# Mutating a minibinder against a bacterial DUF5343 domain-containing protein

Target sequence: MGLTNAYTVAVGRIPDLFEKIRDGQAPELFTTQLLKDWGFASSNDRAFIPLLKELGFLSPDGKPTSLYHEYRDHSRSKAVMAQGIRNAYGDIFLIKEHPTENDKDVIQGKFKSFHNVSDHVASLMTKTFLALLKLSDLHAPSPKKTAVPESEKEPKKEDEKEDEKKEHPNKPFLQPSGLFYNIQIHLPATKDVEVYNAIFKSLREHLIED

Starting binder sequence: GPHDFNQPRILNIRREREGERTRIRIDLEMPDLDDPNPKERRRYRLIVLMTRKAIGVRFTDLKTGDSDYHYERLQ

Folding the sequences together gives this model.
Amino acid sequence: MGLTNAYTVAVGRIPDLFEKIRDGQAPELFTTQLLKDWGFASSNDRAFIPLLKELGFLSPDGKPTSLYHEYRDHSRSKAVMAQGIRNAYGDIFLIKEHPTENDKDVIQGKFKSFHNVSDHVASLMTKTFLALLKLSDLHAPSPKKTAVPESEKEPKKEDEKEDEKKEHPNKPFLQPSGLFYNIQIHLPATKDVEVYNAIFKSLREHLIED
Amino acid sequence: GPHDFNQPRILNIRREREGERTRIRIDLEMPDLDDPNPKERRRYRLIVLMTRKAIGVRFTDLKTGDSDYHYERLQ
């Protein structure tokens, strides 16, 4: 999901919610009844469950994820929230790497156009995002990463001119758009998002164009 | 191809465009990446978001909901 439509009208309660998550035991299942037991008994507080799912704190079934458990480590909570925000609001980070309250109008415009909602609803989405941002540290080191990818057994096949599988119109004197090769790439068996980033970054110009 | 137990298999791939933004969703099947001696294959989802100026990548275990994300500004 590139930009969540999840929001709460109870924006001011967001810090209290995450304080309960951080300082309490992780439940087996995060439910509306749990919210009520924690003092979040308003019907408006039910919106926290979809929000937590979009942040990656809960699985689709409502079970705490590893990100939820990492948030309970006080030394990592702000870095974990930064990761959660990147999970839920990826499109905002495509606009600006370190958004702030000064970006409020641009961010609200993004919610409005992306979700085709009223200014009022977009404002609530924006306030929700900014409240989560205050609980985060976007400059903190990323949460722990996947181990070294096993797919790195494949050497860089593109080091050589035999990029494998060739379309003949690979000539420097042609227009750049006429220099396509048929390249087969095996995706690596890894969780390392930096490896995937490198692969798709190298292909980006071809994937963006029609 | 995907004959090998260890090879990732693409289950689904979709590309969507909205203005300057491109989203690619790839559903993958490969050995359980959290198991050092995997006996089962697991489903994962790779989301790639990109513009002319930036790329974002998210990788999610579809059973557990665990995910990781990487962002890079390109200028």
């Amino acid at each position: 999901m590139g930009l969540t439509n999840a929001y709460t009208v109870a924006v001011g309660r967001i810090p209290d919610l995450f304080e309960k998550i951080r300082d309490g035991q992780a439940p087996e299942l995060f439910t509306t009844q749990l919210l009520k037991d924690w003092g979040f008994a308003s019907s408006n507080d039910r919106a926290f469950i979809p929000l937590l799912k979009e942040l990656g704190f809960l699985s689709p079934d409502g079970k705490p994820t590893s990100l939820y458990h990492e948030y309970r480590d006080h030394s990592r909570s702000k870095a974990v929230m930064a990761q959660g925000i990147r999970n839920a609001y990826g499109d905002i980070f495509l606009i600006k790497e370190h958004p702030t309250e000064n970006d409020k109008d641009v961010i609200q415009g993004k919610f409005k156009s992306f979700h085709n909602v009223s200014d009022h609803v977009a404002s609530l989405m924006t306030k929700t995002f900014l409240a989560l941002l205050k609980l985060s540290d976007l400059h903190a080191p990323s949460p722990k990463k996947t181990a070294v990818p096993e797919s790195e057994k494949e050497p860089k096949k593109e080091d050589e001119k035999e990029d494998e599988k060739k379309e003949h119109p690979n000539k420097p004197f042609l227009q750049p758009s006429g220099l396509f090769y048929n390249i087969q790439i095996h995706l690596p068996a890894t969780k390392d998002v930096e490896v995937y980033n490198a692969i798709f970054k190298s292909l980006r110009e071809h994937l963006i164009e029609d | 191809g995907p004959h090998d137990f260890n090879q990732p298999r693409i289950l689904n791939i979709r590309r969507e465009r909205e203005g300057e933004r491109t989203r690619i969703r790839i559903d993958l099947e490969m050995p359980d990446l959290d198991d050092p001696n995997p006996k089962e294959r697991r489903r994962y989802r790779l989301i790639v978001l990109m513009t002319r100026k930036a790329i974002g990548v998210r990788f999610t275990d579809l059973k557990t909901g665990d995910s990781d994300y990487h962002y890079e500004r390109l200028q």

All structures and effects on binding described here are computed predictions, not measurements.

## Threonine 51 to asparagine

Mutating threonine 51 to asparagine, in the binder's third strand, gives a large predicted gain. Thr51 rests against target Leu94 and makes a backbone hydrogen bond to target Arg204. Asn51 gives up that bond but hydrogen-bonds to the Leu94 backbone while still touching the residue, probably because its amide reaches farther than a hydroxyl. This variant becomes the incumbent.

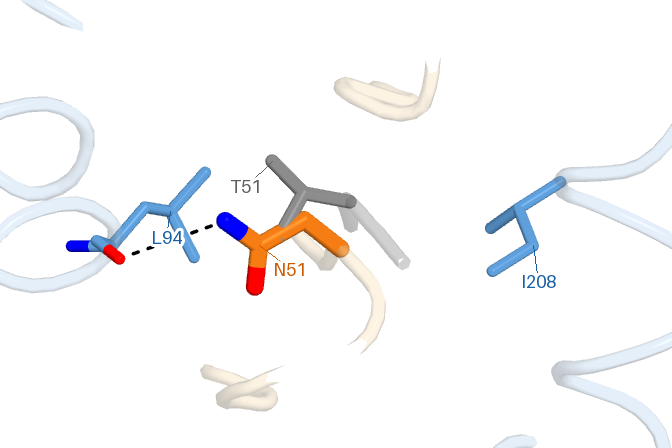
Threonine 51 to asparagine near target Leu94 and Ile208, with the old side chain gray, the new one orange and target residues blue. Here and below, any dashes link polar atoms that lie close in one sampled model; the text follows the consensus of the predictions, so the two can differ.

## Threonine 22 to valine

Changing threonine 22 to valine leaves predicted binding about the same. In the second strand, Thr22 only grazes target Leu207 and Ile208. The more hydrophobic valine settles against Ile208, but binder Met50 loses that contact. The incumbent stays.

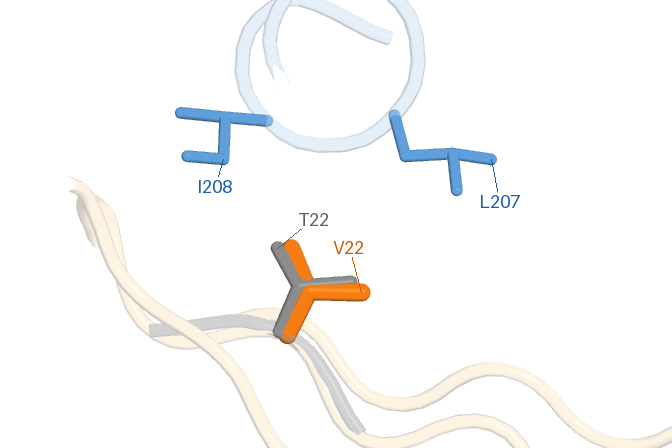
Threonine 22 to valine beside target Leu207 and Ile208.

## Glutamate 20 to isoleucine, valine 48 to threonine

Together, glutamate 20 to isoleucine and valine 48 to threonine are expected to hurt badly. No reliable complex emerges. In the incumbent, the loop residue Glu20 hardly reaches target Ile208, while Val48 lies against target Phe200. A hydroxyl may suit that aromatic neighbor poorly, but either mutation could be responsible.

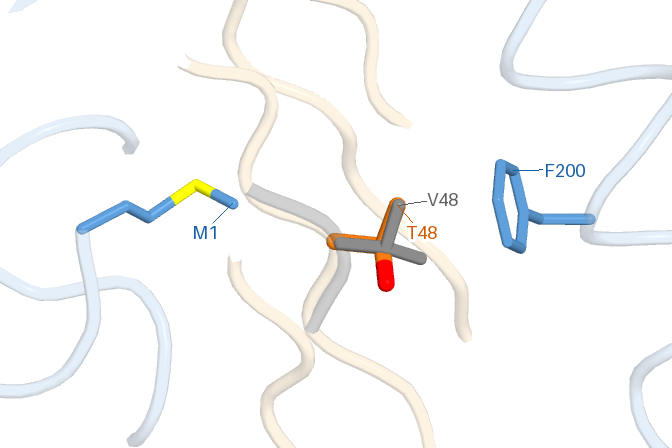
Valine 48 to threonine, overlaid on the earlier pose, with target Met1 and Phe200.

## Isoleucine 10 to threonine

Replacing isoleucine 10 with threonine brings a predicted loss. First-strand Ile10 has no stable target contact, whereas Thr10 touches target Asn182 in a shifted pose. The strand gains backbone hydrogen bonds to target Ile183 and Ile185, but binder Pro8 leaves target Ala189 and binder Ile24 leaves target Leu207. The lost packing may outweigh the new bonds.

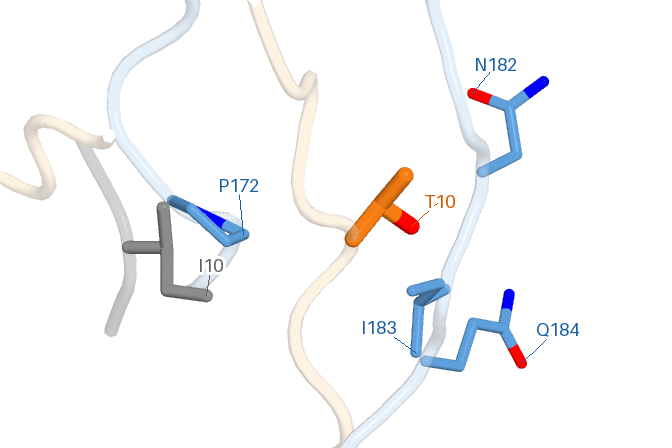
Isoleucine 10 to threonine near target Asn182, Ile183 and Gln184, with the old binder overlaid on the new pose.

## Leucine 49 to aspartate

The predicted effect of leucine 49 to aspartate is strongly negative. From the third strand, Leu49 contacts target Met1, Gly90, Asp91 and Leu94. Aspartate retains only Leu94, and the pose moves. A short, charged side chain probably fills this site poorly and may repel Asp91.

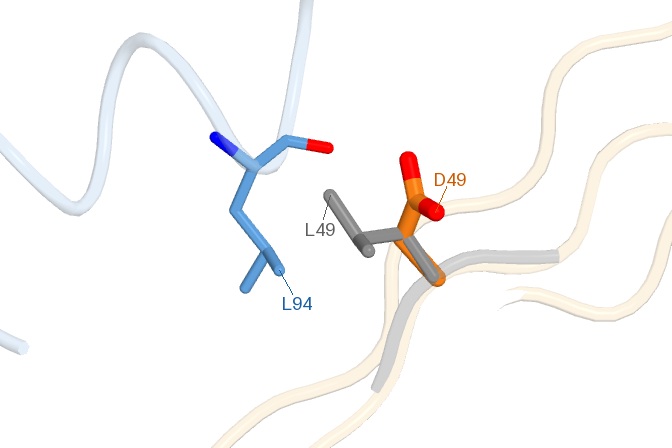
Leucine 49 to aspartate beside target Leu94, with the old binder overlaid on the new pose.

## Isoleucine 24 to leucine, tyrosine 71 to threonine

Combining isoleucine 24 to leucine with tyrosine 71 to threonine produces a large predicted loss. Leu24 preserves the contacts with target Phe200 and Leu207. Fifth-strand Tyr71 lies against target Arg86, Phe93 and Glu97 and hydrogen-bonds to the Phe93 backbone, all of which the much shorter threonine loses. That makes position 71 the likelier cause, though it is not tested alone.

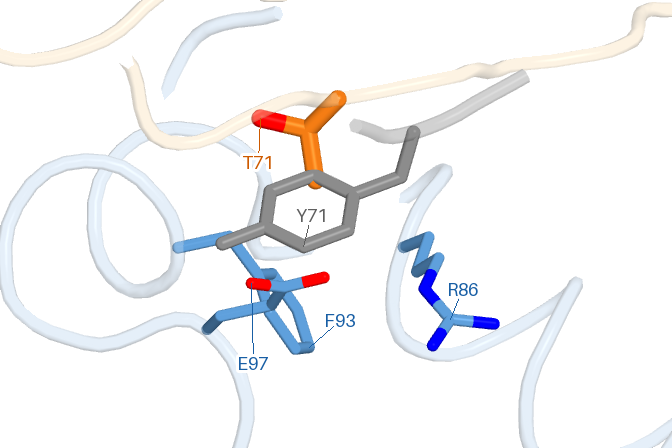
Tyrosine 71 to threonine with target Arg86, Phe93 and Glu97.

## Leucine 49 to asparagine, phenylalanine 59 to leucine

Leucine 49 to asparagine with phenylalanine 59 to leucine is expected to hurt severely. The binder finds no dependable placement. Asparagine, like aspartate, puts a polar group where leucine meets target Leu94, while Leu59 lacks the ring that lies against target Lys191 and Tyr196. Both could contribute.

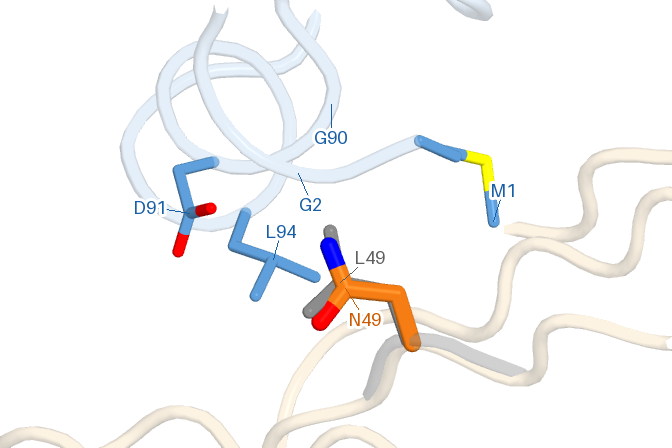
Leucine 49 to asparagine, overlaid on the earlier pose, with target Met1, Gly90, Asp91 and Leu94.

## Isoleucine 26 to methionine, isoleucine 47 to valine

With isoleucine 26 to methionine and isoleucine 47 to valine, the prediction is essentially unchanged. Position 26 trades target Leu187 for Phe200, and position 47 still touches target Met1. Both stay hydrophobic, which may explain the tolerance. Neither is carried forward.

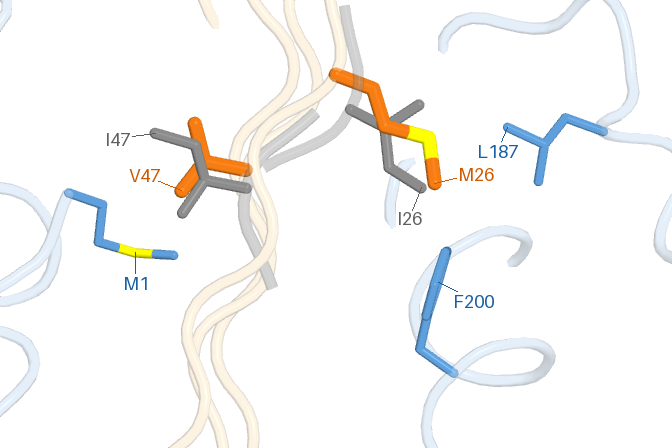
Isoleucine 26 to methionine and isoleucine 47 to valine with target Met1, Leu187 and Phe200.

## Histidine 70 to tyrosine

Swapping histidine 70 for tyrosine is expected to hurt. Both fifth-strand rings lie against target Val193, Glu194 and Asn197, so the contacts do not explain the loss.

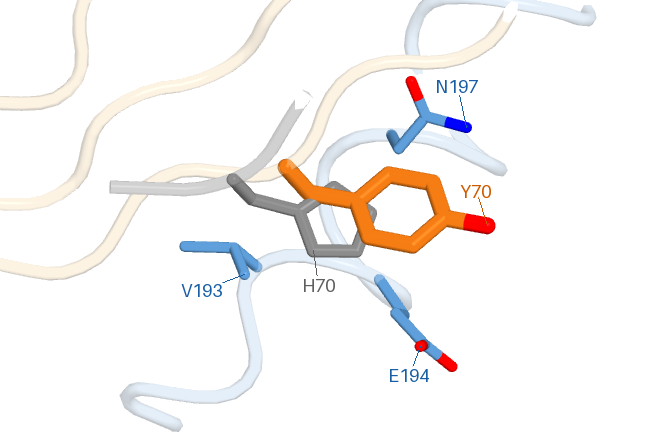
Histidine 70 to tyrosine against target Val193, Glu194 and Asn197.

## Isoleucine 47 to tryptophan, arginine 58 to tyrosine

For isoleucine 47 to tryptophan plus arginine 58 to tyrosine, the predicted loss is large. Ile47 and fourth-strand Arg58 both touch target Met1, and Arg58 also meets target Asn87. Two bulky rings may crowd this area, but the variant has no trustworthy pose to confirm it.

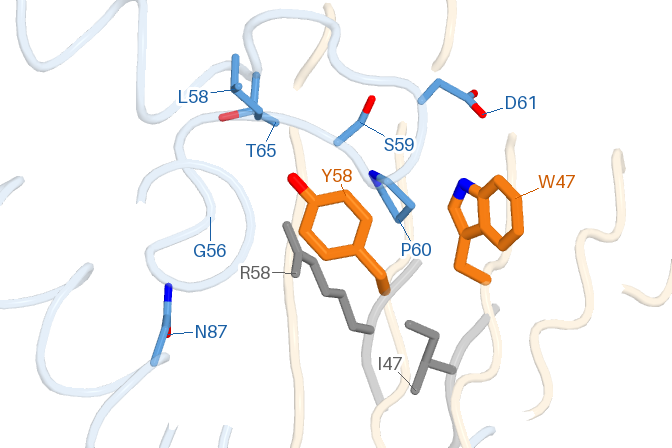
Arginine 58 to tyrosine and isoleucine 47 to tryptophan near target Ser59, Thr65 and Asn87.

## Arginine 58 to phenylalanine, glutamate 72 to glutamine

Pairing arginine 58 to phenylalanine with glutamate 72 to glutamine has a strongly negative predicted effect. Again the placement is uncertain. Glu72 hydrogen-bonds to target Asn197 and forms a salt bridge with target Lys201, which neutral glutamine cannot reproduce. The lost charge, the ring at 58, or both may be at fault.

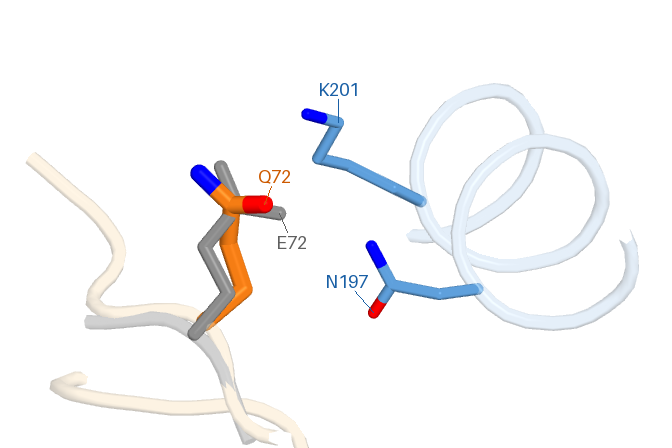
Glutamate 72 to glutamine, overlaid on the earlier pose, with target Asn197 and Lys201.

## Isoleucine 13 to glutamine, arginine 58 to glutamine

Isoleucine 13 to glutamine together with arginine 58 to glutamine yields a predicted gain. Position 13 has no consistent target contact before or after. Where Arg58 simply rests against target Met1 and Asn87, Gln58 hydrogen-bonds to Asn87 and the Met1 backbone. A flexible amide plausibly suits these polar partners, though the pose also shifts and neither mutation is isolated. Both enter the incumbent.

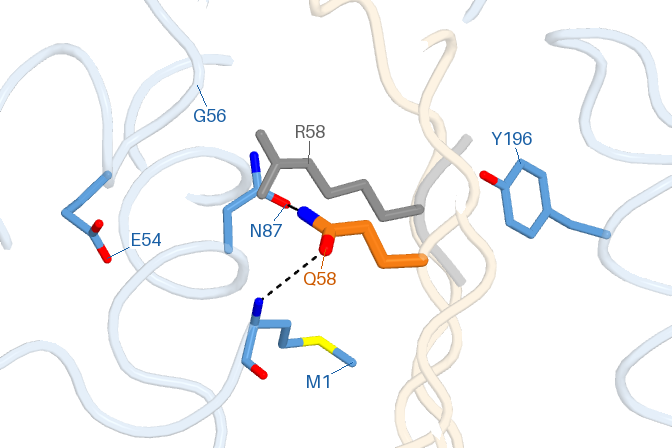
Arginine 58 to glutamine with nearby target residues including Met1 and Asn87.

## Valine 48 to glycine, valine 57 to threonine

The pair valine 48 to glycine and valine 57 to threonine is expected to help. Val48, now against target Leu203, gives way to a glycine that just brushes target Phe200. Val57 only skims target Met1 and Phe200, whereas Thr57 nestles against target Val193, Tyr196, Asn197 and Phe200 and hydrogen-bonds to Asn197. The pose shifts, perhaps using room freed at 48 to seat the new hydroxyl. The mutations share the credit, and this variant becomes the incumbent.

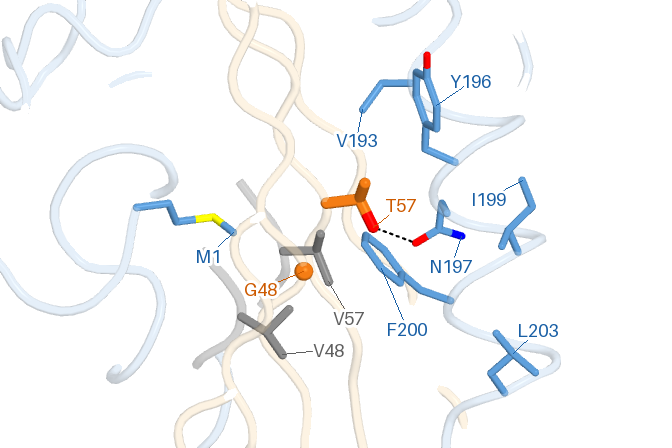
Valine 57 to threonine and valine 48 to glycine with target Val193, Tyr196, Asn197, Phe200 and Leu203.

## Leucine 46 to glutamate, arginine 73 to lysine

A large predicted loss follows leucine 46 to glutamate with arginine 73 to lysine. No convincing pose remains. Lysine could in principle keep the salt bridge from Arg73 to target Glu97. Placing a charge where Leu46 meets target Tyr196 and Phe200 is therefore the more suspect change.

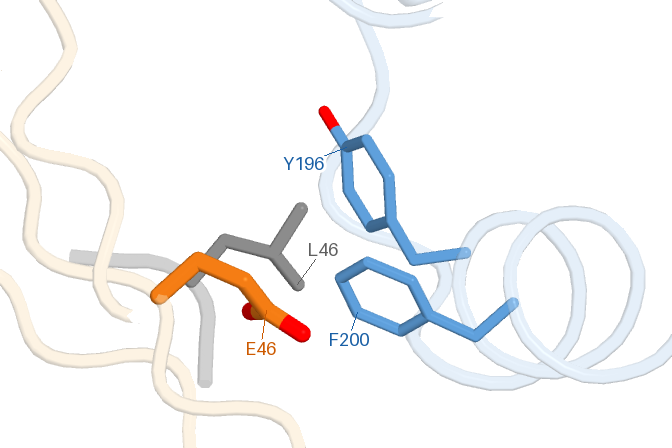
Leucine 46 to glutamate, overlaid on the earlier pose, with target Tyr196 and Phe200.

## Arginine 45 to lysine, tyrosine 69 to phenylalanine

The predicted effect of arginine 45 to lysine and tyrosine 69 to phenylalanine is neutral. Neither residue at 45 holds a target contact. Phe69 meets target Met1, Gln83 and Arg86 as Tyr69 does, suggesting the hydroxyl is dispensable. The incumbent stays.

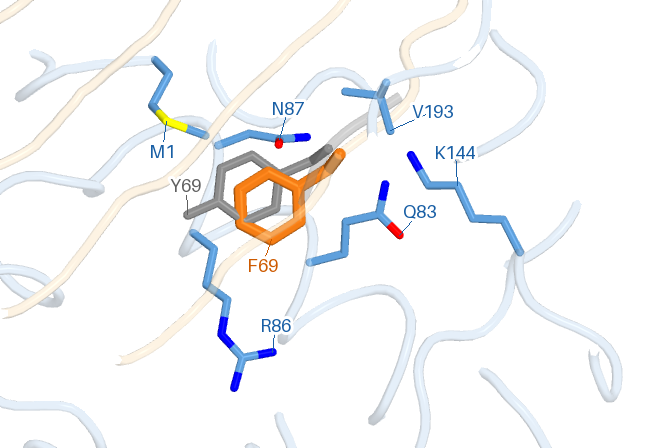
Tyrosine 69 to phenylalanine with target Met1, Gln83 and Arg86.

## Threonine 22 to valine

On the current incumbent, threonine 22 to valine again makes little predicted difference. Thr22 now sits against target Leu207 and Ile208, and the similarly shaped valine does the same. Threonine is retained.

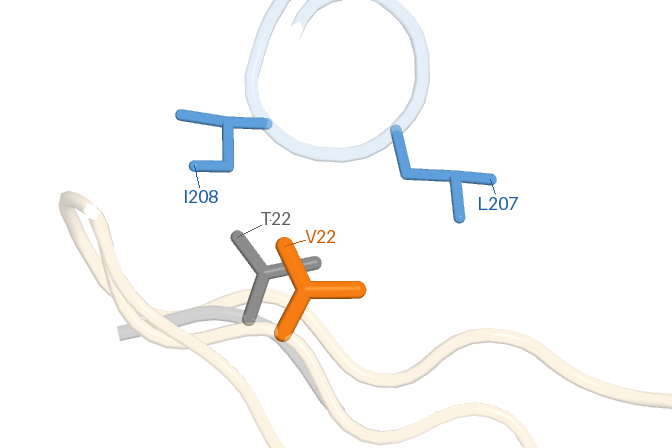
Threonine 22 to valine against target Leu207 and Ile208.

## Isoleucine 10 to valine, threonine 57 to glutamine

Isoleucine 10 to valine with threonine 57 to glutamine is expected to hurt. Ile10 now touches target Gln184 and Leu187, and the shorter valine keeps only Gln184. Gln57 still meets target Tyr196, Asn197 and Phe200, but hydrogen-bonds to the backbone of target Val193 and Asn197. Lost packing at 10 or extra length at 57 could account for the loss.

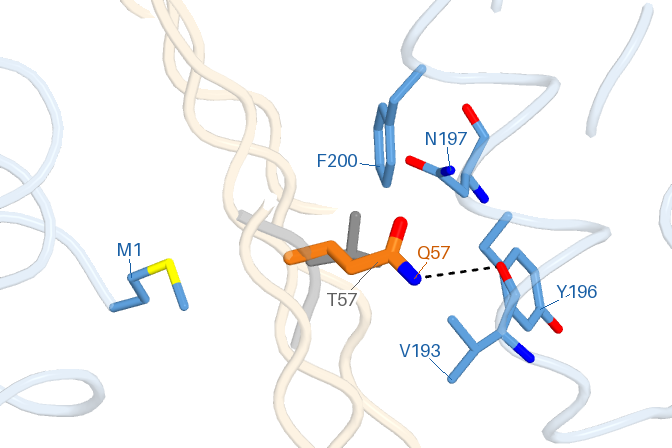
Threonine 57 to glutamine with target Val193, Tyr196, Asn197 and Phe200.

## Methionine 50 to glutamine

Mutating methionine 50 to glutamine causes a large predicted loss. Third-strand Met50 lies among target Phe200, Arg204, Leu207 and Ile208, and the variant cannot be placed reliably. Glutamine is similar in length, so its polarity is the probable problem in this largely hydrophobic site.

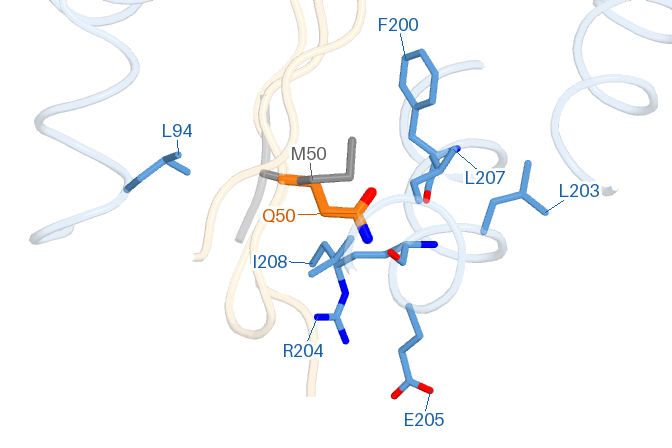
Methionine 50 to glutamine, overlaid on the earlier pose, with target Phe200, Arg204, Leu207 and Ile208.

## What this target wants from a binder

The best design carries Gln13, Gly48, Asn51, Thr57 and Gln58, and is predicted to bind far better than the start, with a confidently modelled interface.

Final binder sequence: GPHDFNQPRILNQRREREGERTRIRIDLEMPDLDDPNPKERRRYRLIGLMNRKAIGTQFTDLKTGDSDYHYERLQ

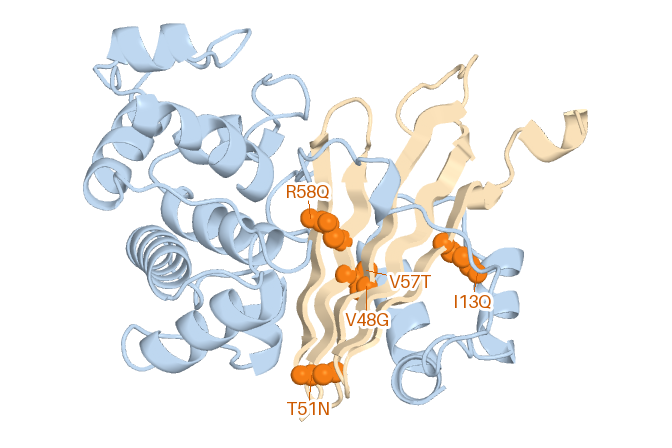
The final complex, with the target pale blue, the binder pale orange and side chains that differ from the start as orange spheres.

The predictions favor hydrophobic side chains at binder positions 24, 26, 46 and 50, around target Phe200, and leucine at 49, against target Leu94. They also favor neutral polar groups with hydrogen-bond partners: binder Asn51 for the target Leu94 backbone, binder Thr57 for target Asn197, and binder Gln58 for target Met1 and Asn87. Of these, only Asn51 is tested alone.

Binder Ile10 and His70 appear worth keeping, as do Phe59, Tyr71 and the salt-bridging Glu72, although evidence for the latter three comes from paired mutations. Binder positions 22, 26, 45, 47 and 69 tolerate the conservative changes tried. The predictions argue against polar or charged replacements at 49 and 50 and, less certainly, against a charge at 46 or bulky rings at 47 and 58.